Mutating a minibinder against a pectate lyase family protein

The target was a pectate lyase family protein from Actinomycetes.

Target sequence: KVASDKTIVGSDTSGQIIGGGFFLGQGVHNVIIRNLTIRDSYEGTWNDKEHDWDAIQMDGAHHVWIDHNELRHMADGLIDSRKDTTYLTVSWNRLQRNNKSFGIGWTENTTADITIHHNWFRESEQRNPSADNIAHAHLYNNYLQDDPGTDINSSYGNYARGNTKMVLENSYFQGFENPVIKDATAALVQRGNLFVNTTGRNESGGTAFDPKAHYSYSLDPADRVPSIVTSGSGPTRAIGTTG

Starting minibinder sequence: MKLKKLKAKKPNERRYEVGKFIMTATDKGDHRVYSLRLPGQPKNVELVAEDFDLDYALEVLANAFLEAYGEKI

Backbone model:
């Protein structure tokens, strides 16, 4: 359990949490989680569906930054953003080899603002990410990679569910089945995304929002995303060096 | 790099030959889908865009194709 006004930073590149995770409860805010490897929280097999063990779970939190972490092999999900968690930025993380990667929603309210960029979603079956009833879901410069012949194959990439409004920009999708899907009720606008060896559904439709009305941001060219994200994501020595 | 226009197969699609590659531009109304592929192989790249000139789309697709498959136009 994490209190408000906390910065949690891994030392060097060796900061690890094995068999544990973080929970941010209702009203928890001003939290930064950076430069950590969180892994192997399961009983039996790594894809243990009998336990609700996430690497990072948020229930009604706000003003949260999850940055430069590596998350893998959890019983439930890698990141679960629930119950109107808002003002959430998820950037430069590696979300790898899990049944469920990044789930967003668990709410009937359409109020949350979430920004997801420069993350490496690799070899997770579901929720890369999945967003349900999110007022402003802005995703850009993410790398979604599903290599052929591996033991984990994607069911879908980005999924805009319920009444979500999603803007998806300059992201790179490799090898995914159903790389971009939406419910009929959701709005999903795509700009500048690249798709390499993808199959199945690749959807857009509706009127979403203009991210520049909410903040300034820069877009990397989509064709550079694999190199930029693979080299820059996850824990780094620079972030972990404090003395 | 020279785009050689091919006969259209659909009213909303333009087709081009670029070396051994086929490039298409498909107008979906509120966006366009550009593709670059090698005929007879499972190698393809697609770019989803709102508005693009053709030369820029080809440059982006060619870079992505080279990165993904090691093939130059």
């Amino acid at each position: 359990k994490v209190a408000s006004d906390k910065t949690i930073v891994g030392s060097d590149t060796s900061g690890q949490i094995i068999g544990g995770g973080f929970f941010l409860g209702q009203g928890v805010h001003n939290v930064i989680i950076r430069n950590l490897t969180i892994r192997d929280s399961y009983e039996g097999t790594w894809n243990d569906k009998e336990h609700d063990w996430d690497a990072i779970q948020m229930d009604g939190a706000h003003h949260v930054w999850i940055d430069h972490n590596e998350l893998r092999h959890m019983a439930d999900g890698l990141i679960d953003s629930r119950k109107d968690t808002t003002y959430l930025t998820v950037s430069w993380n590696r979300l790898q080899r899990n049944n469920k990667s990044f789930g967003i929603g668990w709410t009937e309210n359409t109020t949350a603002d979430i920004t997801i960029h420069h993350n490496w979603f690799r070899e997770s079956e579901q929720r890369n990410p999945s967003a349900d009833n999110i007022a402003h879901a802005h995703l850009y410069n993410n790398y979604l990679q599903d290599d052929p012949g591996t033991d984990i194959n994607s069911s879908y990439g980005n999924y805009a569910r319920g009444n979500t409004k999603m803007v998806l920009e300059n992201s790179y999708f490799q090898g995914f089945e159903n790389p971009v899907i939406k419910d009929a009720t959701a709005a999903l606008v795509q700009r500048g995304n690249l798709f390499v060896n993808t199959t199945g559904r690749n959807e857009s439709g509706g009127t979403a929002f203009d991210p520049k009305a909410h903040y300034s941001y820069s877009l990397d060219p989509a064709d550079r995303v694999p190199s930029i994200v693979t080299s820059g994501s996850g824990p780094t020595r620079a972030i972990g060096t404090t003395g | 790099m020279k785009l050689k226009k091919l006969k259209a197969k659909k009213p909303n699609e333009r087709r081009y030959e670029v070396g051994k590659f086929i490039m298409t531009a498909t107008d979906k109304g509120d966006h366009r889908v550009y593709s670059l592929r090698l005929p007879g192989q499972p190698k393809n790249v697609e770019l989803v865009a709102e508005d693009f000139d053709l030369d820029y789309a080809l440059e982006v697709l060619a870079n992505a194709f080279l990165e993904a498959y090691g093939e130059k136009i």

All structures and outcomes below were computed, so each verdict reflects a predicted interface rather than a measured affinity.

Trial 1. The starting design, serving as the reference, received Asn44Trp, Glu50Lys, Leu61Met and Asn63Met. Binder Glu50 had formed a salt bridge with target Arg191, and binder Asn63 a hydrogen bond with target Asp223. Asn44 had only grazed the target's Phe195, Val196 and Asn197, and Leu61 its Leu194. The variant ranked lower and was discarded. It could not be placed reliably on the target, but a positive charge facing arginine and the loss of a polar partner for aspartate were plausible causes.

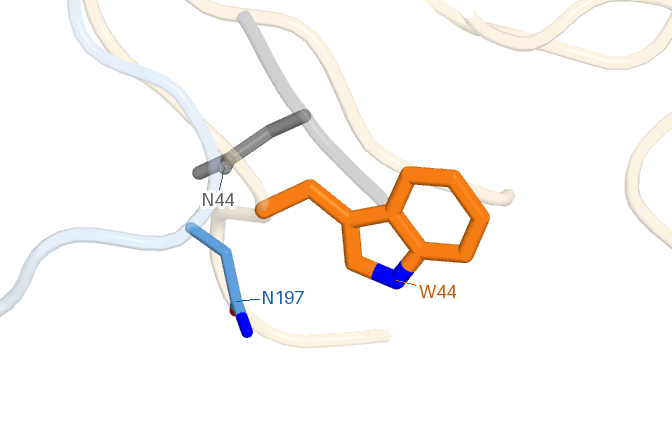
Asn44Trp near target Asn197, overlaid on the reference pose, with the old side chain gray, the new one orange and target residues blue. In every panel, a dashed line is a polar contact in that particular model; the text counts only contacts that most of the models share.

Trial 2. Glu50Gly and Tyr69Ala shortened two binder side chains: the loop glutamate paired with target Arg191, and a helix tyrosine resting against target Val196. The modelled interaction got weaker, and the reference was kept. No dependable pose emerged. Removing a charge pair and an aromatic contact together probably left too little to hold the binder.

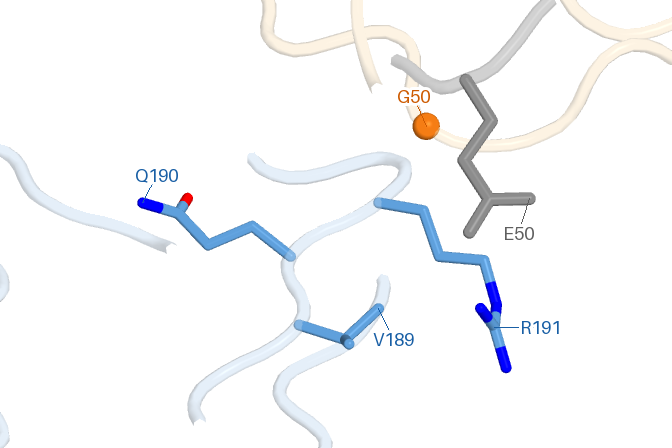
Glu50Gly beside target Val189, Gln190 and Arg191.

Trial 3. Leu47Glu and Ala64Glu altered the two binder residues, one in the fourth strand and one in the helix, that met target Leu194; Leu47 also lay against target Gly192. The pair was predicted to be damaging and was dropped. The variant's position was uncertain, but crowding two carboxylates around a leucine would be expected to cost hydration without offering compensating bonds.

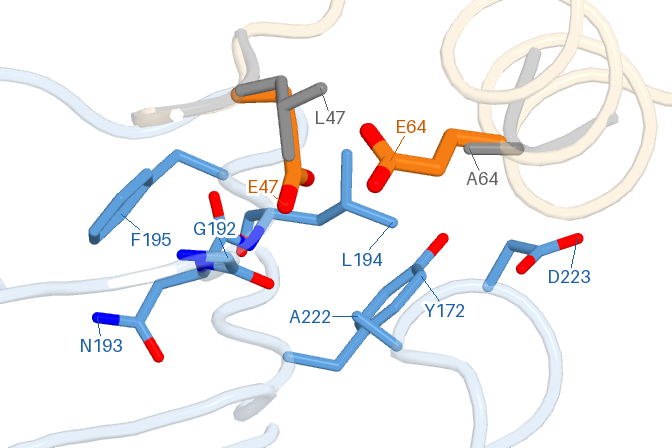
Leu47Glu and Ala64Glu overlaid on the reference pose, around target Gly192, Leu194 and Asp223.

Trial 4. Pro42Val, Leu47Val, Ala49Arg and Ala64Tyr were applied together. Binder Pro42 and Ala49 had made marginal contact with target Asn197 and Gly192, respectively, while Leu47 and Ala64 flanked target Leu194. The modelled interface deteriorated, leaving the reference unchanged. With no trustworthy pose, the cause remained open: valine may have fallen short of the target, or arginine and tyrosine may have overfilled spaces that suited alanine.

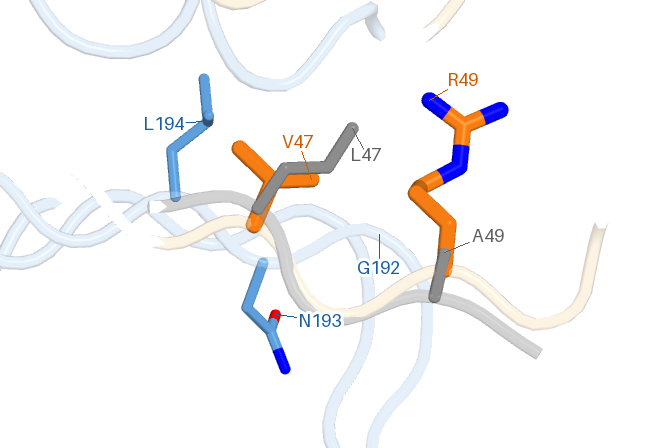
Ala49Arg and Leu47Val overlaid on the reference pose, near target Gly192, Asn193 and Leu194.

Trial 5. The mutations were Leu47Asp, Glu50Arg, Leu61Glu and Tyr69Ile. Both binder leucines had touched target Leu194, Leu61 only lightly; Glu50 had paired with target Arg191, and Tyr69 had covered target Val196. This set was predicted to weaken binding and was not retained. Its contacts could not be resolved, though it probably combined two liabilities: acids near a hydrophobic side chain, and repulsion between arginines.

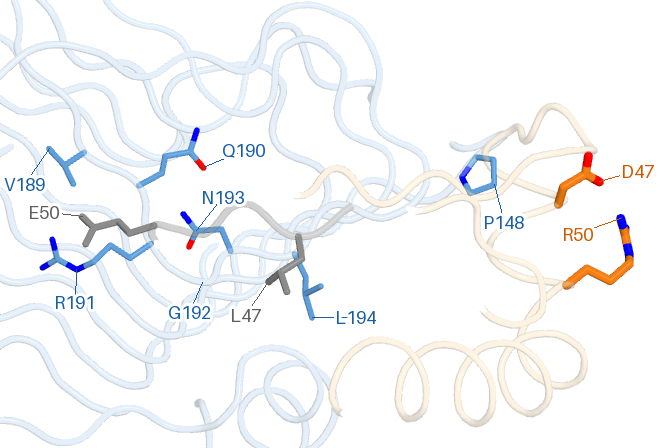
Glu50Arg and Leu47Asp overlaid on the reference pose, along target Val189 to Leu194.

Trial 6. Val45Trp enlarged a binder strand residue that touched target Val196, and Glu50Gln neutralized the partner of target Arg191. The design ranked below the reference and was set aside. No convincing complex was obtained. Tryptophan may have been too large for the site, but its effect could not be separated from the loss of the salt bridge.

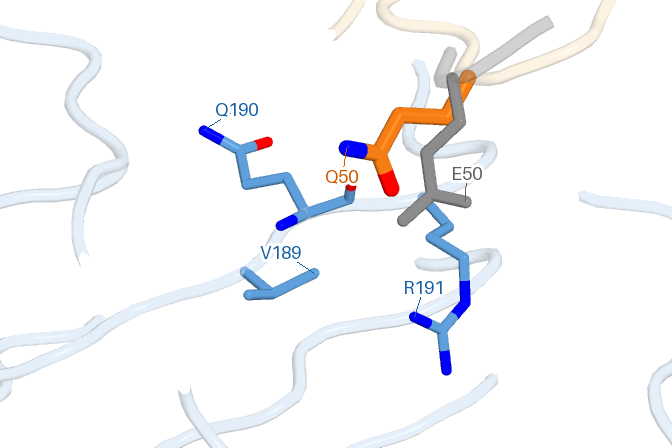
Glu50Gln overlaid on the reference pose, beside target Val189, Gln190 and Arg191.

Trial 7. Leu47Asn and Val48His changed the binder's fourth strand, while Val60Met and Leu61Val changed its helix. Leu47, Val60 and, faintly, Leu61 had contacted target Leu194. Val48 had leaned on the target's Gln190 and Phe195 and made backbone hydrogen bonds with its Gly192 and Asn193. The modelled interaction became weaker, so the starting design stayed. The pose was unreliable; reshaping the cluster around target Leu194, particularly with a polar asparagine, offered one explanation.

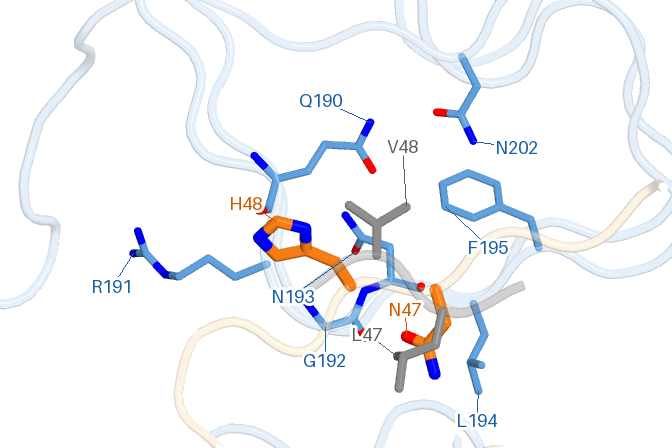
Val48His and Leu47Asn overlaid on the reference pose, near target Gln190, Leu194 and Phe195.

Trial 8. Ala49Asp and Asn63His were introduced. Binder Ala49 had just brushed target Gly192, and binder Asn63 had hydrogen-bonded to target Asp223. The pair was predicted to strengthen binding greatly, and this variant became the reference. Asp49 hydrogen-bonded to the backbone of target Gly192, while His63 contacted and hydrogen-bonded to both Asp223 and Arg224 of the target. Binder Ala64 lost its contact with target Leu194. A short carboxylate suits an exposed backbone amide, and histidine can both donate and accept hydrogen bonds, so either mutation could have contributed.

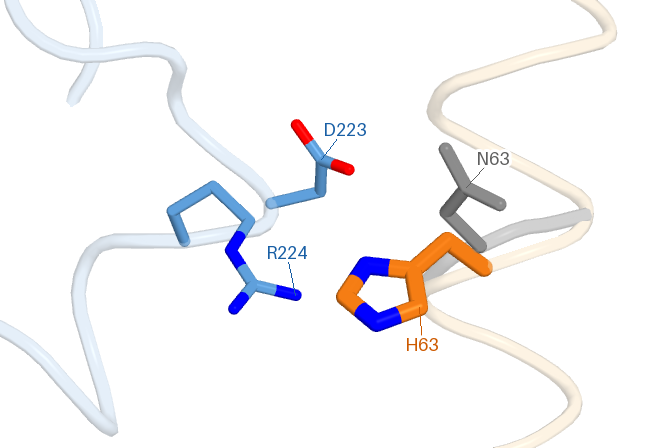
Asn63His beside target Asp223 and Arg224.

Trial 9. Arg32Lys, Glu46Gln, Glu50Gln and Leu61Met followed. Binder Arg32 had no persistent target contact, Glu46 shared a backbone hydrogen bond with target Phe195, Glu50 paired with target Arg191, and Leu61 skimmed target Leu194. The modelled interface improved, and all four mutations entered the reference. Gln50 gave up the salt bridge but lay against the target's Val189 and Arg191 and hydrogen-bonded to its Gln190 backbone. The other three sites behaved as before, while binder His31 exchanged a hydrogen bond to target Ser204 for simple packing. Gln50's new contacts were a plausible, unproven source of the gain. Its presence here suggested that the loss in trial 6 came from Trp45 or from the different background.

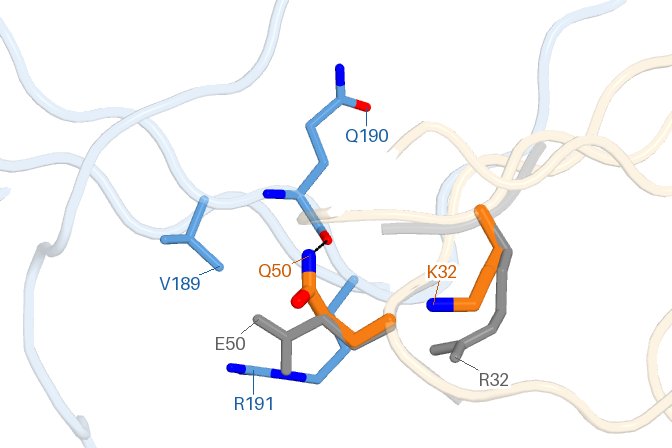
Glu50Gln and Arg32Lys, with target Val189, Gln190 and Arg191.

Trial 10. Gln46Ala, Val48Met, Asp49Pro and Gln50Asn altered the binder's fourth strand and adjoining loop. Gln46 and Val48 had paired through their backbones with the target strand, while Asp49 and Gln50 had hydrogen-bonded to the backbone of target Gly192 and Gln190, respectively. The variant ranked far lower and was rejected. It had no well-defined pose. Proline was a natural suspect, since it removes the carboxylate and can distort a strand, although the shorter Asn50 might also have missed its partner.

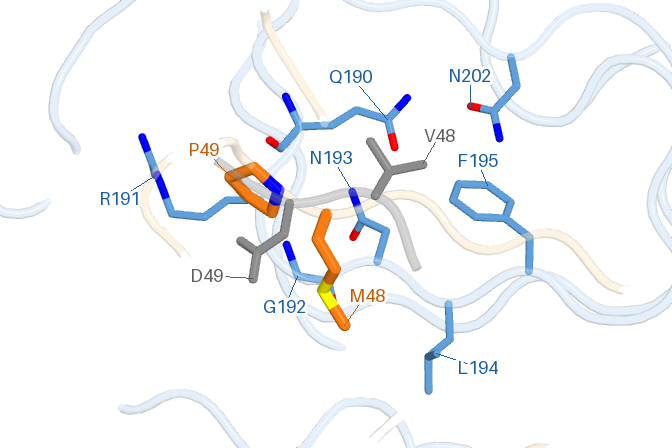
Val48Met and Asp49Pro overlaid on the reference pose, along target Gln190 to Phe195.

Trial 11. Val48Asn replaced the binder side chain lying against target Gln190 and Phe195, and Ala62Ser changed a helix residue with no regular target contact. The pair was predicted to be tolerated, ranking about level with the reference, which was kept. Asn48 preserved the packing and backbone bonds and added hydrogen bonds to target Gln190 and Asn202; Ser62 stayed out of the interface. The added bonds may merely have replaced bonds to water.

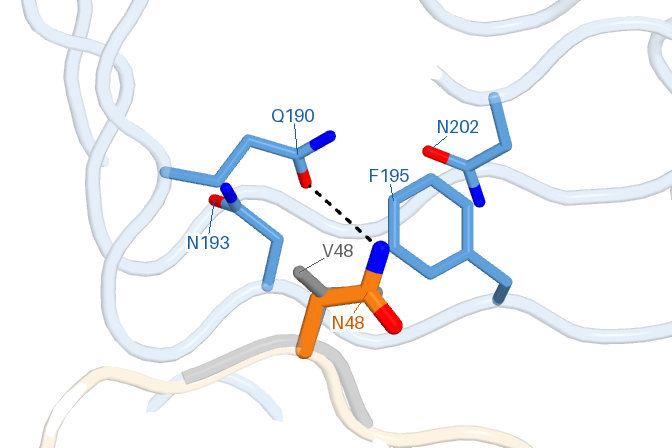
Val48Asn among target Gln190, Asn193, Phe195 and Asn202.

Trial 12. Leu47Gln and Met61Tyr were combined. Binder Leu47 had sat against target Gly192 and Leu194, and Met61 had scarcely reached the latter. The modelled interaction got much weaker, and neither mutation was kept. The binder could not be positioned with confidence. As in earlier replacements of Leu47, losing its hydrophobic fit was a likely cause, though the bulky tyrosine could have disturbed the helix.

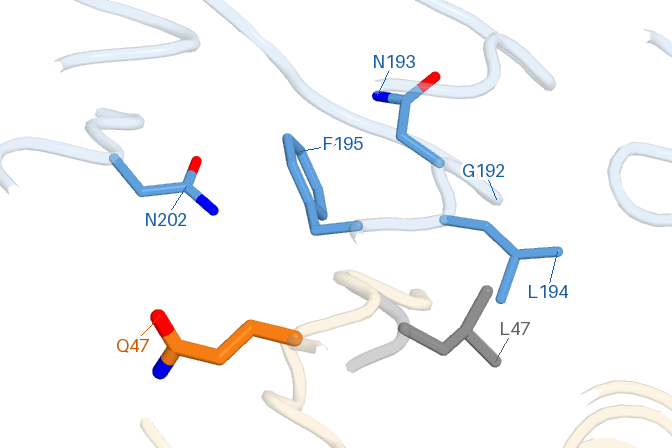
Leu47Gln overlaid on the reference pose, near target Gly192, Leu194 and Phe195.

Trial 13. Val48Tyr and Val60Lys replaced two binder valines, the first touching target Gln190 and Phe195, the second target Leu194 and Asp223. The ranking was essentially unchanged, and the reference stood. Tyr48 retained the backbone bonds and side-chain contacts and also reached target Asn202. Lys60 kept both neighbours and formed a salt bridge with target Asp223. Its hydrocarbon stem probably stood in for valine, while an exposed charge pair may have added little.

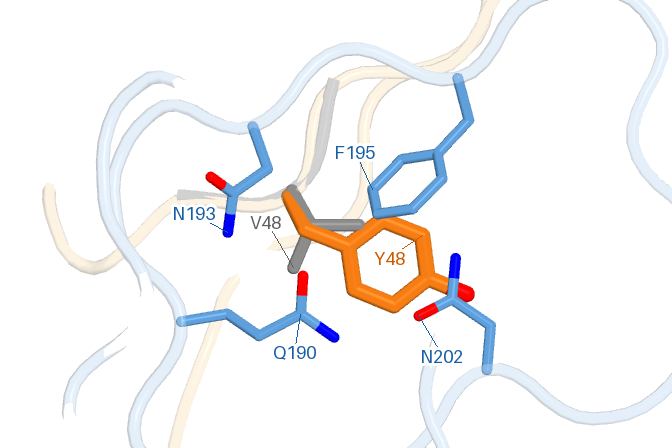
Val48Tyr among target Gln190, Asn193, Phe195 and Asn202.

Trial 14. Asp49Tyr changed the binder residue bonded to the backbone of target Gly192, and Val60Ala trimmed the one touching target Leu194 and Asp223. Together they were predicted to be severely damaging and were discarded. No reliable arrangement was found. Tyrosine probably could not reproduce aspartate's short-range hydrogen bond, and alanine may have left a gap that valine or lysine filled.

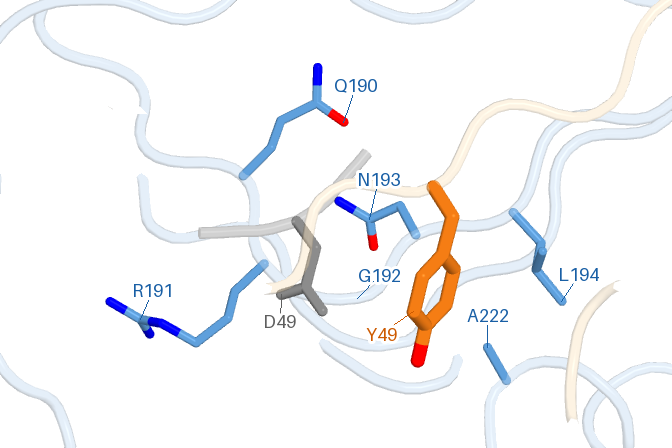
Asp49Tyr overlaid on the reference pose, near target Arg191, Gly192 and Leu194.

Trial 15. Gln46Leu, Gln50Tyr, Val60Lys and Ala64Ile were made together. Binder Gln46 had paired with the backbone of target Phe195, and Gln50 had bonded to that of target Gln190. Val60 had touched target Leu194 and Asp223, while Ala64 by now rested against target Tyr172. The modelled interface deteriorated sharply, and the reference was retained. The new contacts were uncertain. Since Lys60 had been tolerated in trial 13, suspicion fell on the others, perhaps through loss of the Gln50 bond or crowding by Ile64.

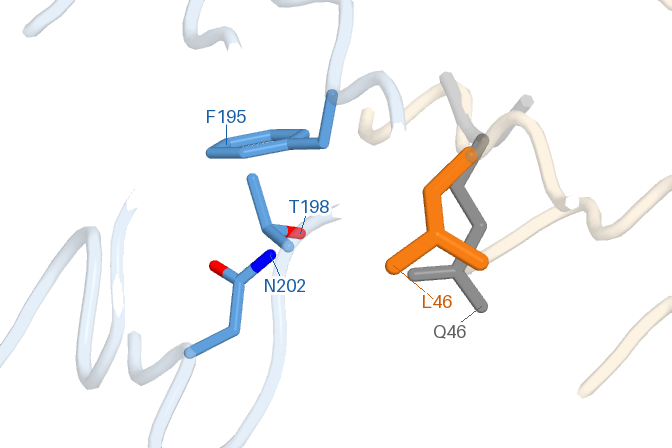
Gln46Leu near target Phe195, Thr198 and Asn202.

The best design was that of trial 9, carrying Arg32Lys, Glu46Gln, Ala49Asp, Glu50Gln, Leu61Met and Asn63His. It ranked far above the start and had a confidently predicted interface.

Final sequence: MKLKKLKAKKPNERRYEVGKFIMTATDKGDHKVYSLRLPGQPKNVQLVDQDFDLDYALEVMAHAFLEAYGEKI

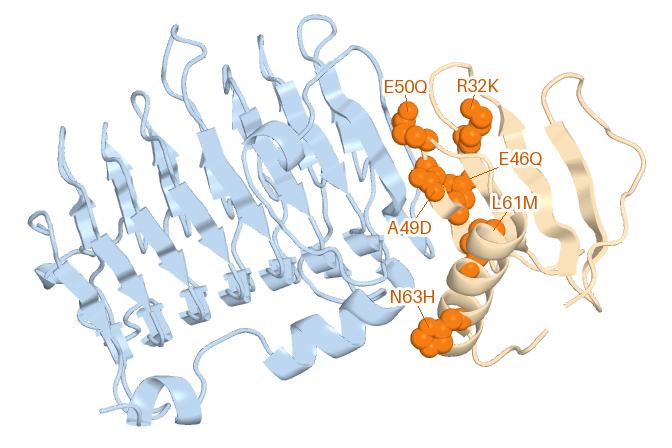
The final complex, with the target pale blue, the binder pale orange and side chains that differ from the start as orange spheres.

The predictions favored a binder strand paired, through the backbones of positions 46 and 48, with the target's Gly192, Asn193 and Phe195. Hydrophobic side chains supported this pairing: binder Leu47 and Val60 against target Leu194, and binder Val45 and Tyr69 against target Val196. Binder position 48 was permissive, accepting valine, asparagine or tyrosine, and position 60 also accepted lysine.

Around this core, the favored polar residues were binder Asp49 and Gln50, bonding to the target backbone at Gly192 and Gln190, and binder His63, facing target Asp223 and Arg224. A salt bridge to target Arg191 was dispensable. Although no mutation was tested alone, the predictions argued against replacing binder Leu47, especially with a polar residue, and against positive charge at position 50, proline or bulky side chains at 49, and anything larger than alanine at 64.